# Designing a minibinder against a Fulvivirga cupin protein

The target is the FdtA/QdtA family cupin domain-containing protein from Fulvivirga.

Target sequence: MEPHIIHLKTSAGKGGELSVIDEGQLPFQVKRSYWIYNLKEDAQRGGHVHLNSDRILVCLQGEAQVKLRNRQGEEWNFTLNDPGKVLYFPQQFWIDMTCMQGSIMMALTSCSYAEDKLETDWDKFCSL

Starting binder: MKKDKVLIVIKDPKGKPILALIGSKSFFPKSFIKEFKENLKKIGFKSKFQFLTKEEAEEILKNL

The predicted pose of the binder on its target:
Amino acid sequence: MEPHIIHLKTSAGKGGELSVIDEGQLPFQVKRSYWIYNLKEDAQRGGHVHLNSDRILVCLQGEAQVKLRNRQGEEWNFTLNDPGKVLYFPQQFWIDMTCMQGSIMMALTSCSYAEDKLETDWDKFCSL
Amino acid sequence: MKKDKVLIVIKDPKGKPILALIGSKSFFPKSFIKEFKENLKKIGFKSKFQFLTKEEAEEILKNL
Repeated sequence: MEPHIIHLKTSAGKGGELSVIDEGQLPFQVKRSYWIYNLKEDAQRGGHVHLNSDRILVCLQGEAQVKLRNRQGEEWNFTLNDPGKVLYFPQQFWIDMTCMQGSIMMALTSCSYAEDKLETDWDKFCSL
Repeated sequence: MKKDKVLIVIKDPKGKPILALIGSKSFFPKSFIKEFKENLKKIGFKSKFQFLTKEEAEEILKNL
């Protein structure tokens, strides 16, 4: 499956609309969550691939530019600035991300921290 | 009626709802919920957690 935006369901309430992540929209069982925050200036993040885990990325505040590449070097580019539009990407996609200062990103992943396998060497990833 | 749904509402530091998550207890086990709450506190965000029937969860989401 390729990286893509999941457009969340909206629940209308007295205060307006609220975006909802329903378990049926996620193509994996969530095992772990984590946050990227306290960015003093625009920051580059990533520079690695998760070999064995899927991810959902949500921009809770601010903006992030996300570039994903497979080992063939094919590229997918996304802008995340709306908590109602979340990015899914499977394992075996190299991520590079630029977060605007003050951004808060949430990640949901299919793998515990201890079981998650990272590769930080682009040439090694491409030769697998 | 089974209360087998977990509703999580993420609120910003001012208490404004910004995102909700809903799923079964098996999809959001207690250990995940505990860690999720702790991590939200670290960034100054607030959260509301409830175990509900499907119908109850839908009703609460309508009233946010």

All structures and binding effects described here are computed predictions, not measurements.

1. The first variant combines E35D and L61F. In the starting binder, our initial reference, helical Glu35 grazes target Arg32 and Ser33, while Leu61 in the second helix rests on target Val20. The calculation disfavors the pair. Asp35 makes no lasting contact, and Phe61 lies against target Lys9 and Asp22 instead of Val20. Either the shorter acid or the lost hydrophobic pairing could be responsible.

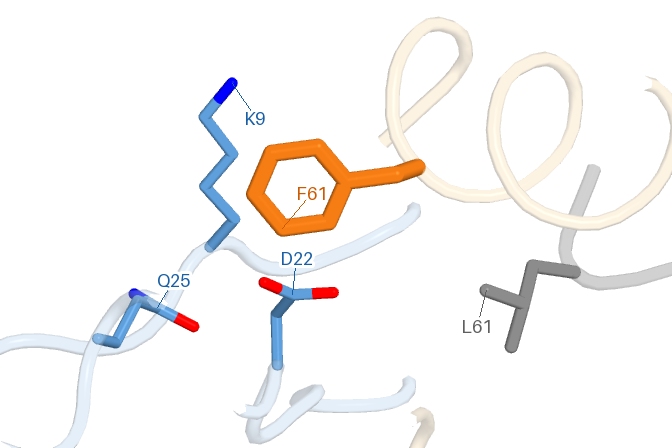
L61F near target Lys9, Asp22 and Gln25, with the old binder overlaid on the new pose, the old side chain gray, the new orange and target residues blue. In every panel, a dashed line is a polar contact in that particular model; the text follows the consensus of the predictions, so the two can differ.

2. Next come F36M, K42E and K62H. Phe36, in the first helix, contacts target Ser33 and Met106; Lys42 has no steady partner, and Lys62 brushes target residues 11–13. Predicted affinity is lower. Glu42 hydrogen-bonds to target Tyr37, but His62 disengages and Met36 makes only glancing contacts. Looser packing at 36 may outweigh the new bond.

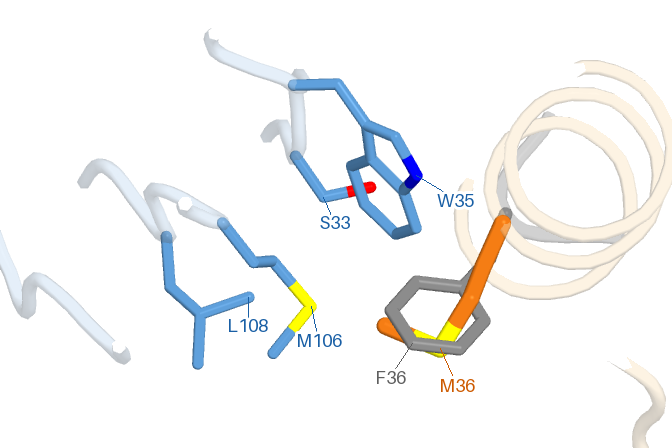
F36M with target Ser33, Trp35, Met106 and Leu108.

3. N39V replaces a first-helix residue lying against target Trp35. Predicted affinity hardly moves, and the reference stays. Val39 touches both Trp35 and Tyr37 of the target, while binder Ile10 loses target Met106, so the changes may cancel.

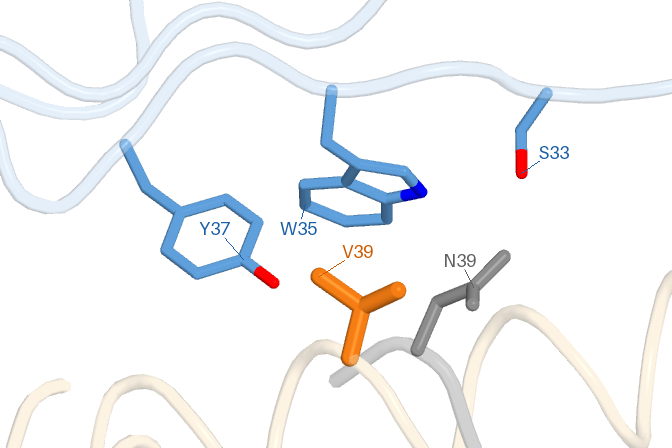
N39V with target Ser33, Trp35 and Tyr37.

4. I10V and F36V shrink two residues that contact target Met106, one from the first strand and one from the first helix. This variant is disfavored. Val10 loses contact and Val36 reaches only target Trp35. Although binder Glu35 gains hydrogen bonds to target Ser33, uncovering hydrophobic Met106 probably costs more.

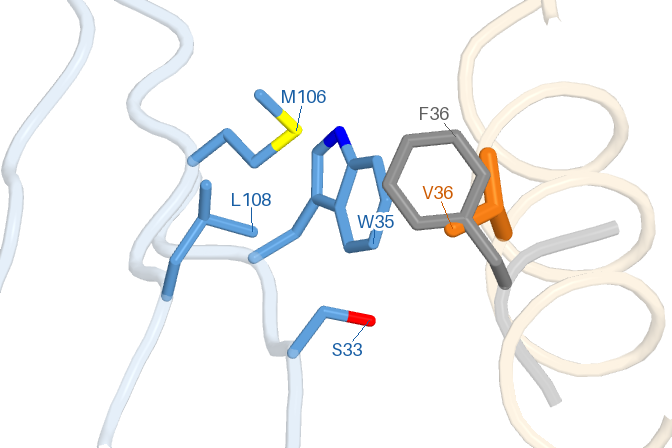
F36V with target Ser33, Trp35, Met106 and Leu108.

5. A20E and I22Y alter the binder's second strand, which pairs through backbone hydrogen bonds with target Ser19, Ile21 and Glu23. Ala20 also touches target Leu18 and Val20, and Ile22 touches target Val20 and Asp22. Predicted affinity is far lower. The binder cannot be placed reliably, so no contacts can be read; a charge and a bulky ring may suit this close pairing poorly.

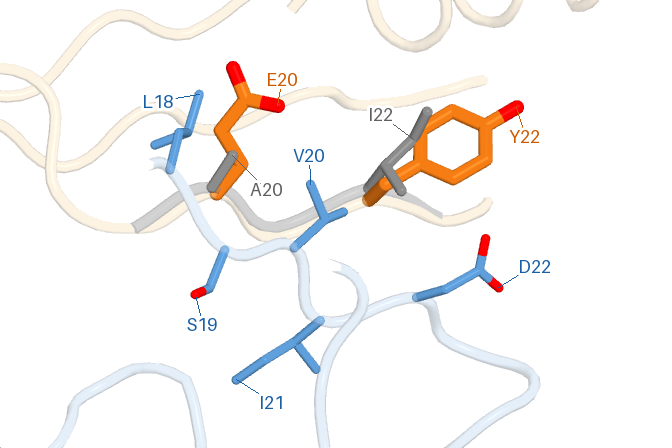
A20E and I22Y with target residues Leu18 through Asp22.

6. Here I18V accompanies L61F. Ile18, in the second strand, contacts target Leu60, and Leu61 contacts target Val20. The calculation disfavors the combination. Val18 leaves Leu60, although binder Leu19 picks it up, and binder Ile10 loses target Met106. Phe61 keeps Val20 and adds target Lys9, so losing Val20 cannot explain both Phe61 results.

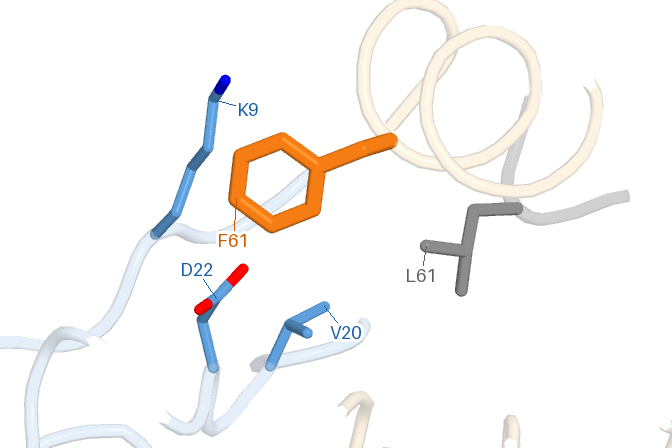
L61F near target Lys9, Val20 and Asp22, with the old binder overlaid on the new pose.

7. F45W enlarges a loop residue resting on target Leu60 and Ile104. Predicted affinity is higher, and this becomes the reference. Trp45 keeps both partners and adds target Gln61, while binder Ile18, Leu19 and Leu64 gain target Pro83, Leu60 and Thr10, respectively. The broader ring likely covers this hydrophobic patch more fully.

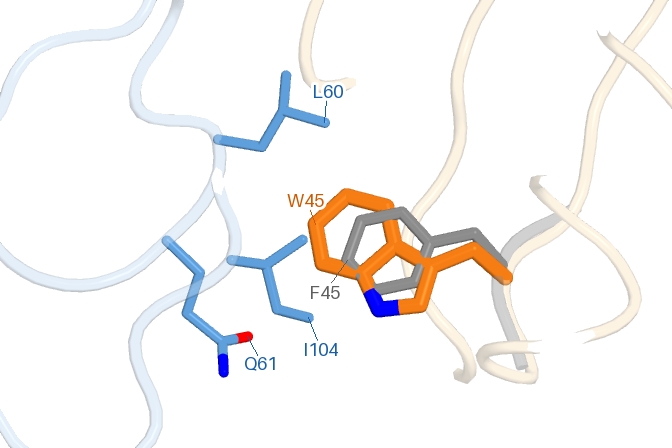
F45W with target Leu60, Gln61 and Ile104.

8. V9Q, A20Q and N63I are tested together. Val9 skims target Leu18, Ala20 sits against target Leu18 and Val20, and Asn63 grazes target residues 10–12. The variant is disfavored. Gln20 preserves the strand pairing, Gln9 meets Leu18 and Ile63 meets target Ser11, but binder Phe27 and Asn39 lose hydrogen bonds. Polar glutamines beside hydrophobic Leu18 may be a poor match.

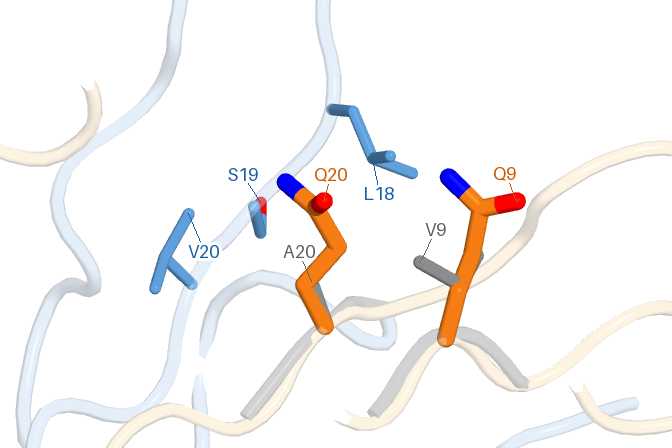
A20Q and V9Q with target Leu18, Ser19 and Val20.

9. This variant carries F36L, L40A and A57K. Phe36 now contacts target Ser33, Trp35 and Met106, Leu40 touches Trp35, and Ala57 in the second helix has no stable partner. The calculation favors it, and all three substitutions carry forward. Lys57 forms a salt bridge with target Asp22. Leu36 and Ala40 lie against Trp35, now joined by binder Ile10, and binder Glu35 hydrogen-bonds to Ser33. Charge pairing and repacking are both plausible causes, but neither is isolated.

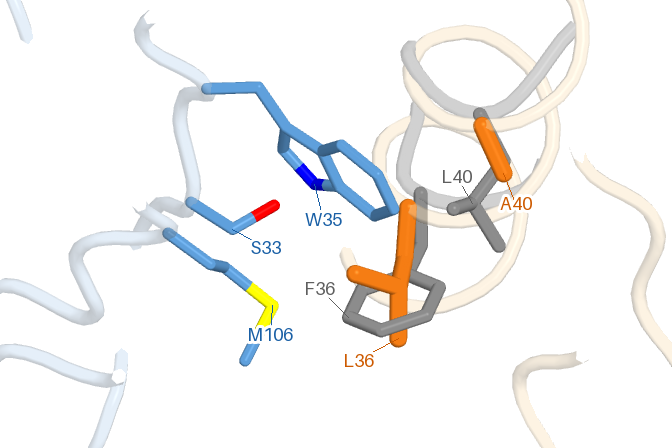
F36L and L40A with target Ser33, Trp35 and Met106.

10. F27L changes a loop residue that spreads across target Glu23, Leu26, Phe28, Gln29 and Val30. Predicted affinity drops. Leu27 retains only Glu23 and Gln29, and the backbone hydrogen bond to Gln29 disappears. Leucine seems to surrender the ring's coverage without offering polar bonds in return.

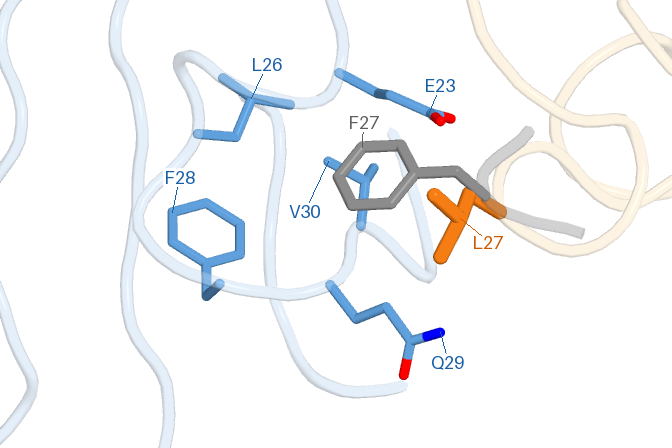
F27L with target Glu23, Leu26, Phe28, Gln29 and Val30.

11. F49E and F51Y alter the third strand, where neither phenylalanine makes sustained contact with the target. The pair is favored and enters the reference. Neither new residue engages the target either; binder Ile18 regains target Leu60 while other contacts fade. The contacts do not explain this result.

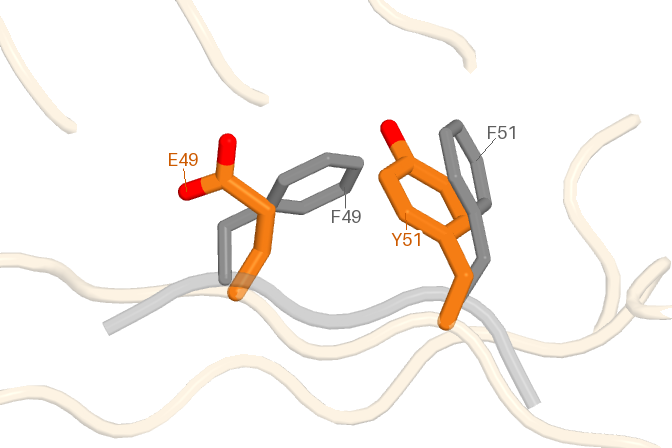
F49E and F51Y, with no target residue close enough to draw.

12. L36A trims a helical side chain lying on target Trp35. Predicted affinity is lower. Ala36 only brushes target Ser33 and Trp35, and binder Ile22 loses target Val20, though binder Leu21 gains contacts. Alanine is probably too short to fill the space beside Trp35.

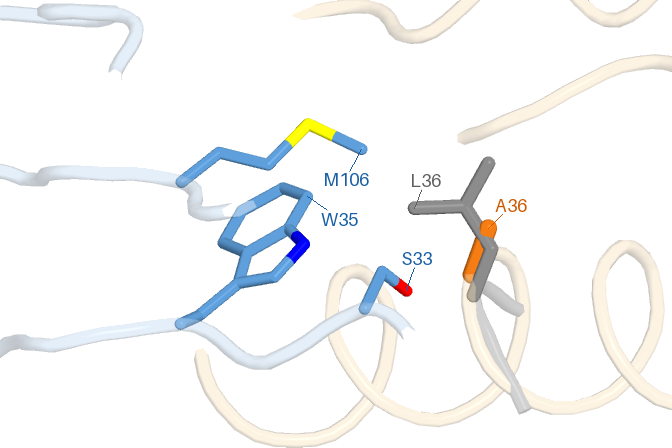
L36A with target Ser33, Trp35 and Met106.

13. A20H and L61W introduce rings. Ala20 adjoins target Leu18 and Val20, while Leu61 now only grazes target Asp22. The calculation disfavors them. His20 keeps alanine's contacts, and Trp61 engages target Lys9, Val20 and Asp22. Crowding is possible, but the contacts show no clear cause: more contact need not mean higher predicted affinity.

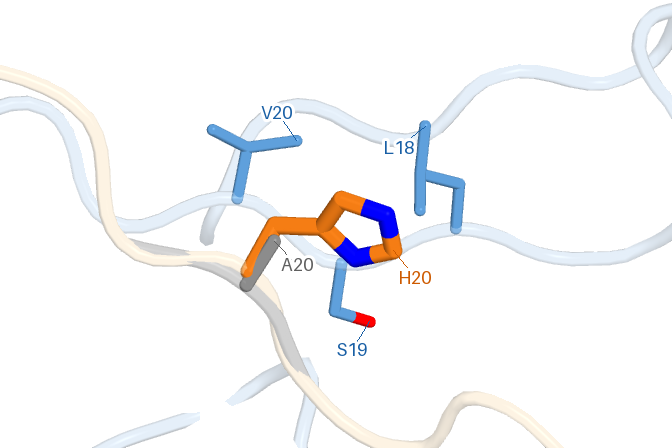
A20H with target Leu18, Ser19 and Val20.

14. I22N, F27S and K42V come together. Ile22 contacts target Val20 and Asp22, Phe27 covers the target stretch from Glu23 to Val30, and Lys42 skims target Tyr37. Predicted affinity is about the same, so the reference stands. Asn22 hydrogen-bonds to Asp22, and Ser27 to Glu23 while keeping its backbone bond to target Gln29; Val42 still just skims Tyr37. New polar bonds may offset the lost packing and the loss of binder Lys57's salt bridge.

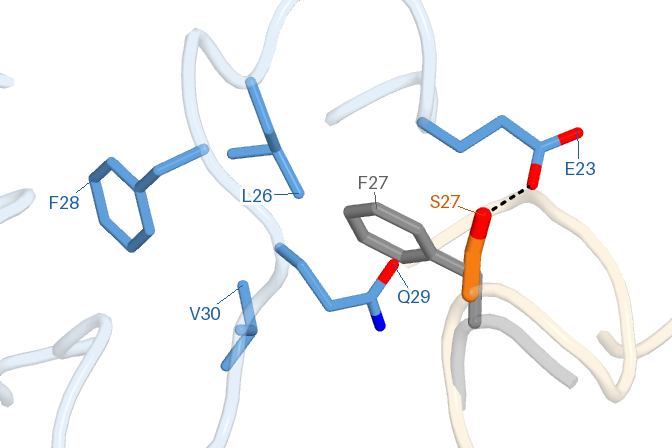
F27S with target Glu23, Leu26, Phe28, Gln29 and Val30.

15. I43T modifies a first-helix residue touching target Trp35, Tyr37 and Ile104. The calculation is essentially indifferent, and Ile43 stays. Thr43 keeps the aromatic partners but loses Ile104, while binder Lys42 gains Tyr37. Threonine's similar branched shape probably preserves enough packing.

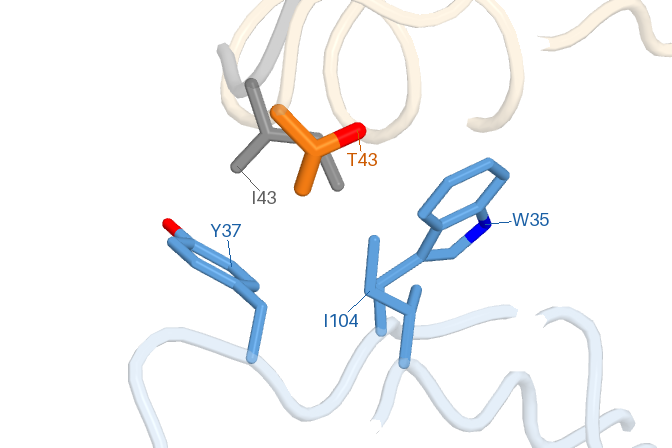
I43T with target Trp35, Tyr37 and Ile104.

16. P17F replaces a loop proline in faint contact with target Leu18. Predicted affinity is little changed, and the reference is kept. Phe17 rests on target Gly15 and Leu18 and forms a backbone hydrogen bond with Gly15, but binder Ile10 loses target Met106. These effects may balance.

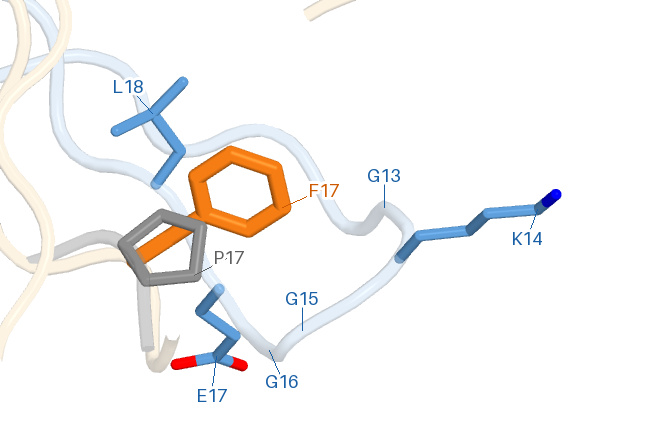
P17F with target residues Gly13 through Leu18.

17. I22K is paired with F32T. Ile22 lies on target Val20 and Asp22, and Phe32 in the first helix covers target Val30, Ser33 and Leu108. The calculation strongly disfavors this variant. Lys22 keeps its contacts and adds a salt bridge to Asp22. Thr32 forms hydrogen bonds but loses Leu108, and binder Ile10, Ile18 and Leu36 lose hydrophobic contacts. Removing the ring is the likelier cause, though it is not tested alone.

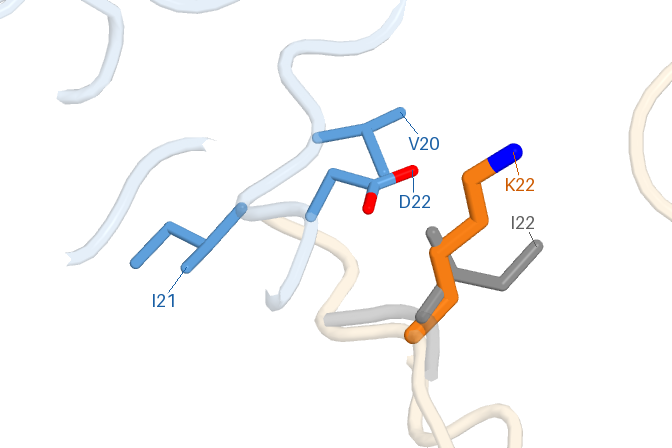
I22K with target Val20, Ile21 and Asp22.

18. I22N joins W45T and L64Y. Ile22 contacts target Val20 and Asp22; Trp45 spans target Trp35, Leu60, Gln61 and Ile104; terminal Leu64 touches target Lys9, Ser11 and Val20. Predicted affinity falls sharply. Asn22 again bonds to Asp22, Thr45 retains only Trp35, and Tyr64 shifts to target Leu18. Since variant 14 tolerated Asn22, losing the tryptophan is the leading suspect, with Tyr64 possibly contributing.

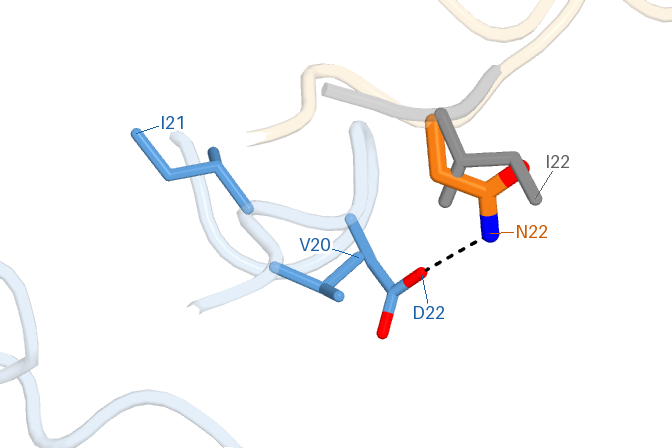
I22N with target Val20, Ile21 and Asp22.

The best design is variant 11, which carries F36L, L40A, F45W, F49E, F51Y and A57K. Its predicted affinity is far higher than the starting binder's, and its interface is modelled with confidence.

Final binder: MKKDKVLIVIKDPKGKPILALIGSKSFFPKSFIKELKENAKKIGWKSKEQYLTKEEKEEILKNL

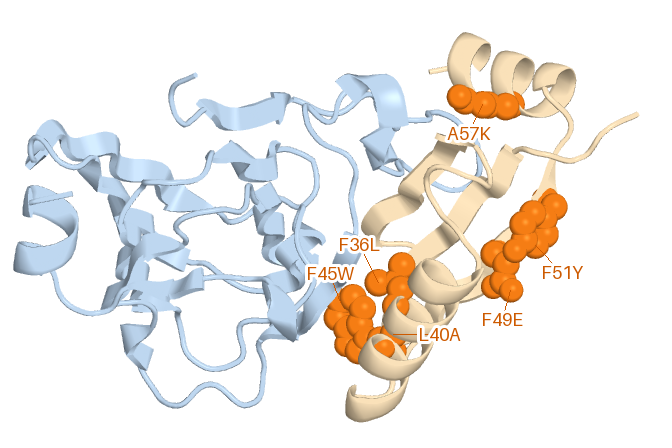
The final complex, with the target pale blue, the binder pale orange and side chains that differ from the start as orange spheres.

The predictions favor a binder strand paired with target Ser19, Ile21 and Glu23, with hydrophobic side chains covering the surrounding surface. The clearest single-substitution evidence supports a broad aromatic, tryptophan, at binder position 45 over target Leu60 and Ile104, leucine rather than alanine at 36 against target Trp35, and phenylalanine rather than leucine at 27. Combined substitutions suggest keeping binder Ala20 small, Phe32 over target Val30 and Leu108, Ile10 and Ile18 in place, and Lys57 opposite target Asp22.

The predictions tolerate valine at binder position 39, threonine at 43, phenylalanine at 17, and the hydrogen-bonding Asn22 and Ser27 together. They disfavor the variants with larger residues at 20, aromatics at 61, or threonine at 32 or 45, although each of these came with other substitutions.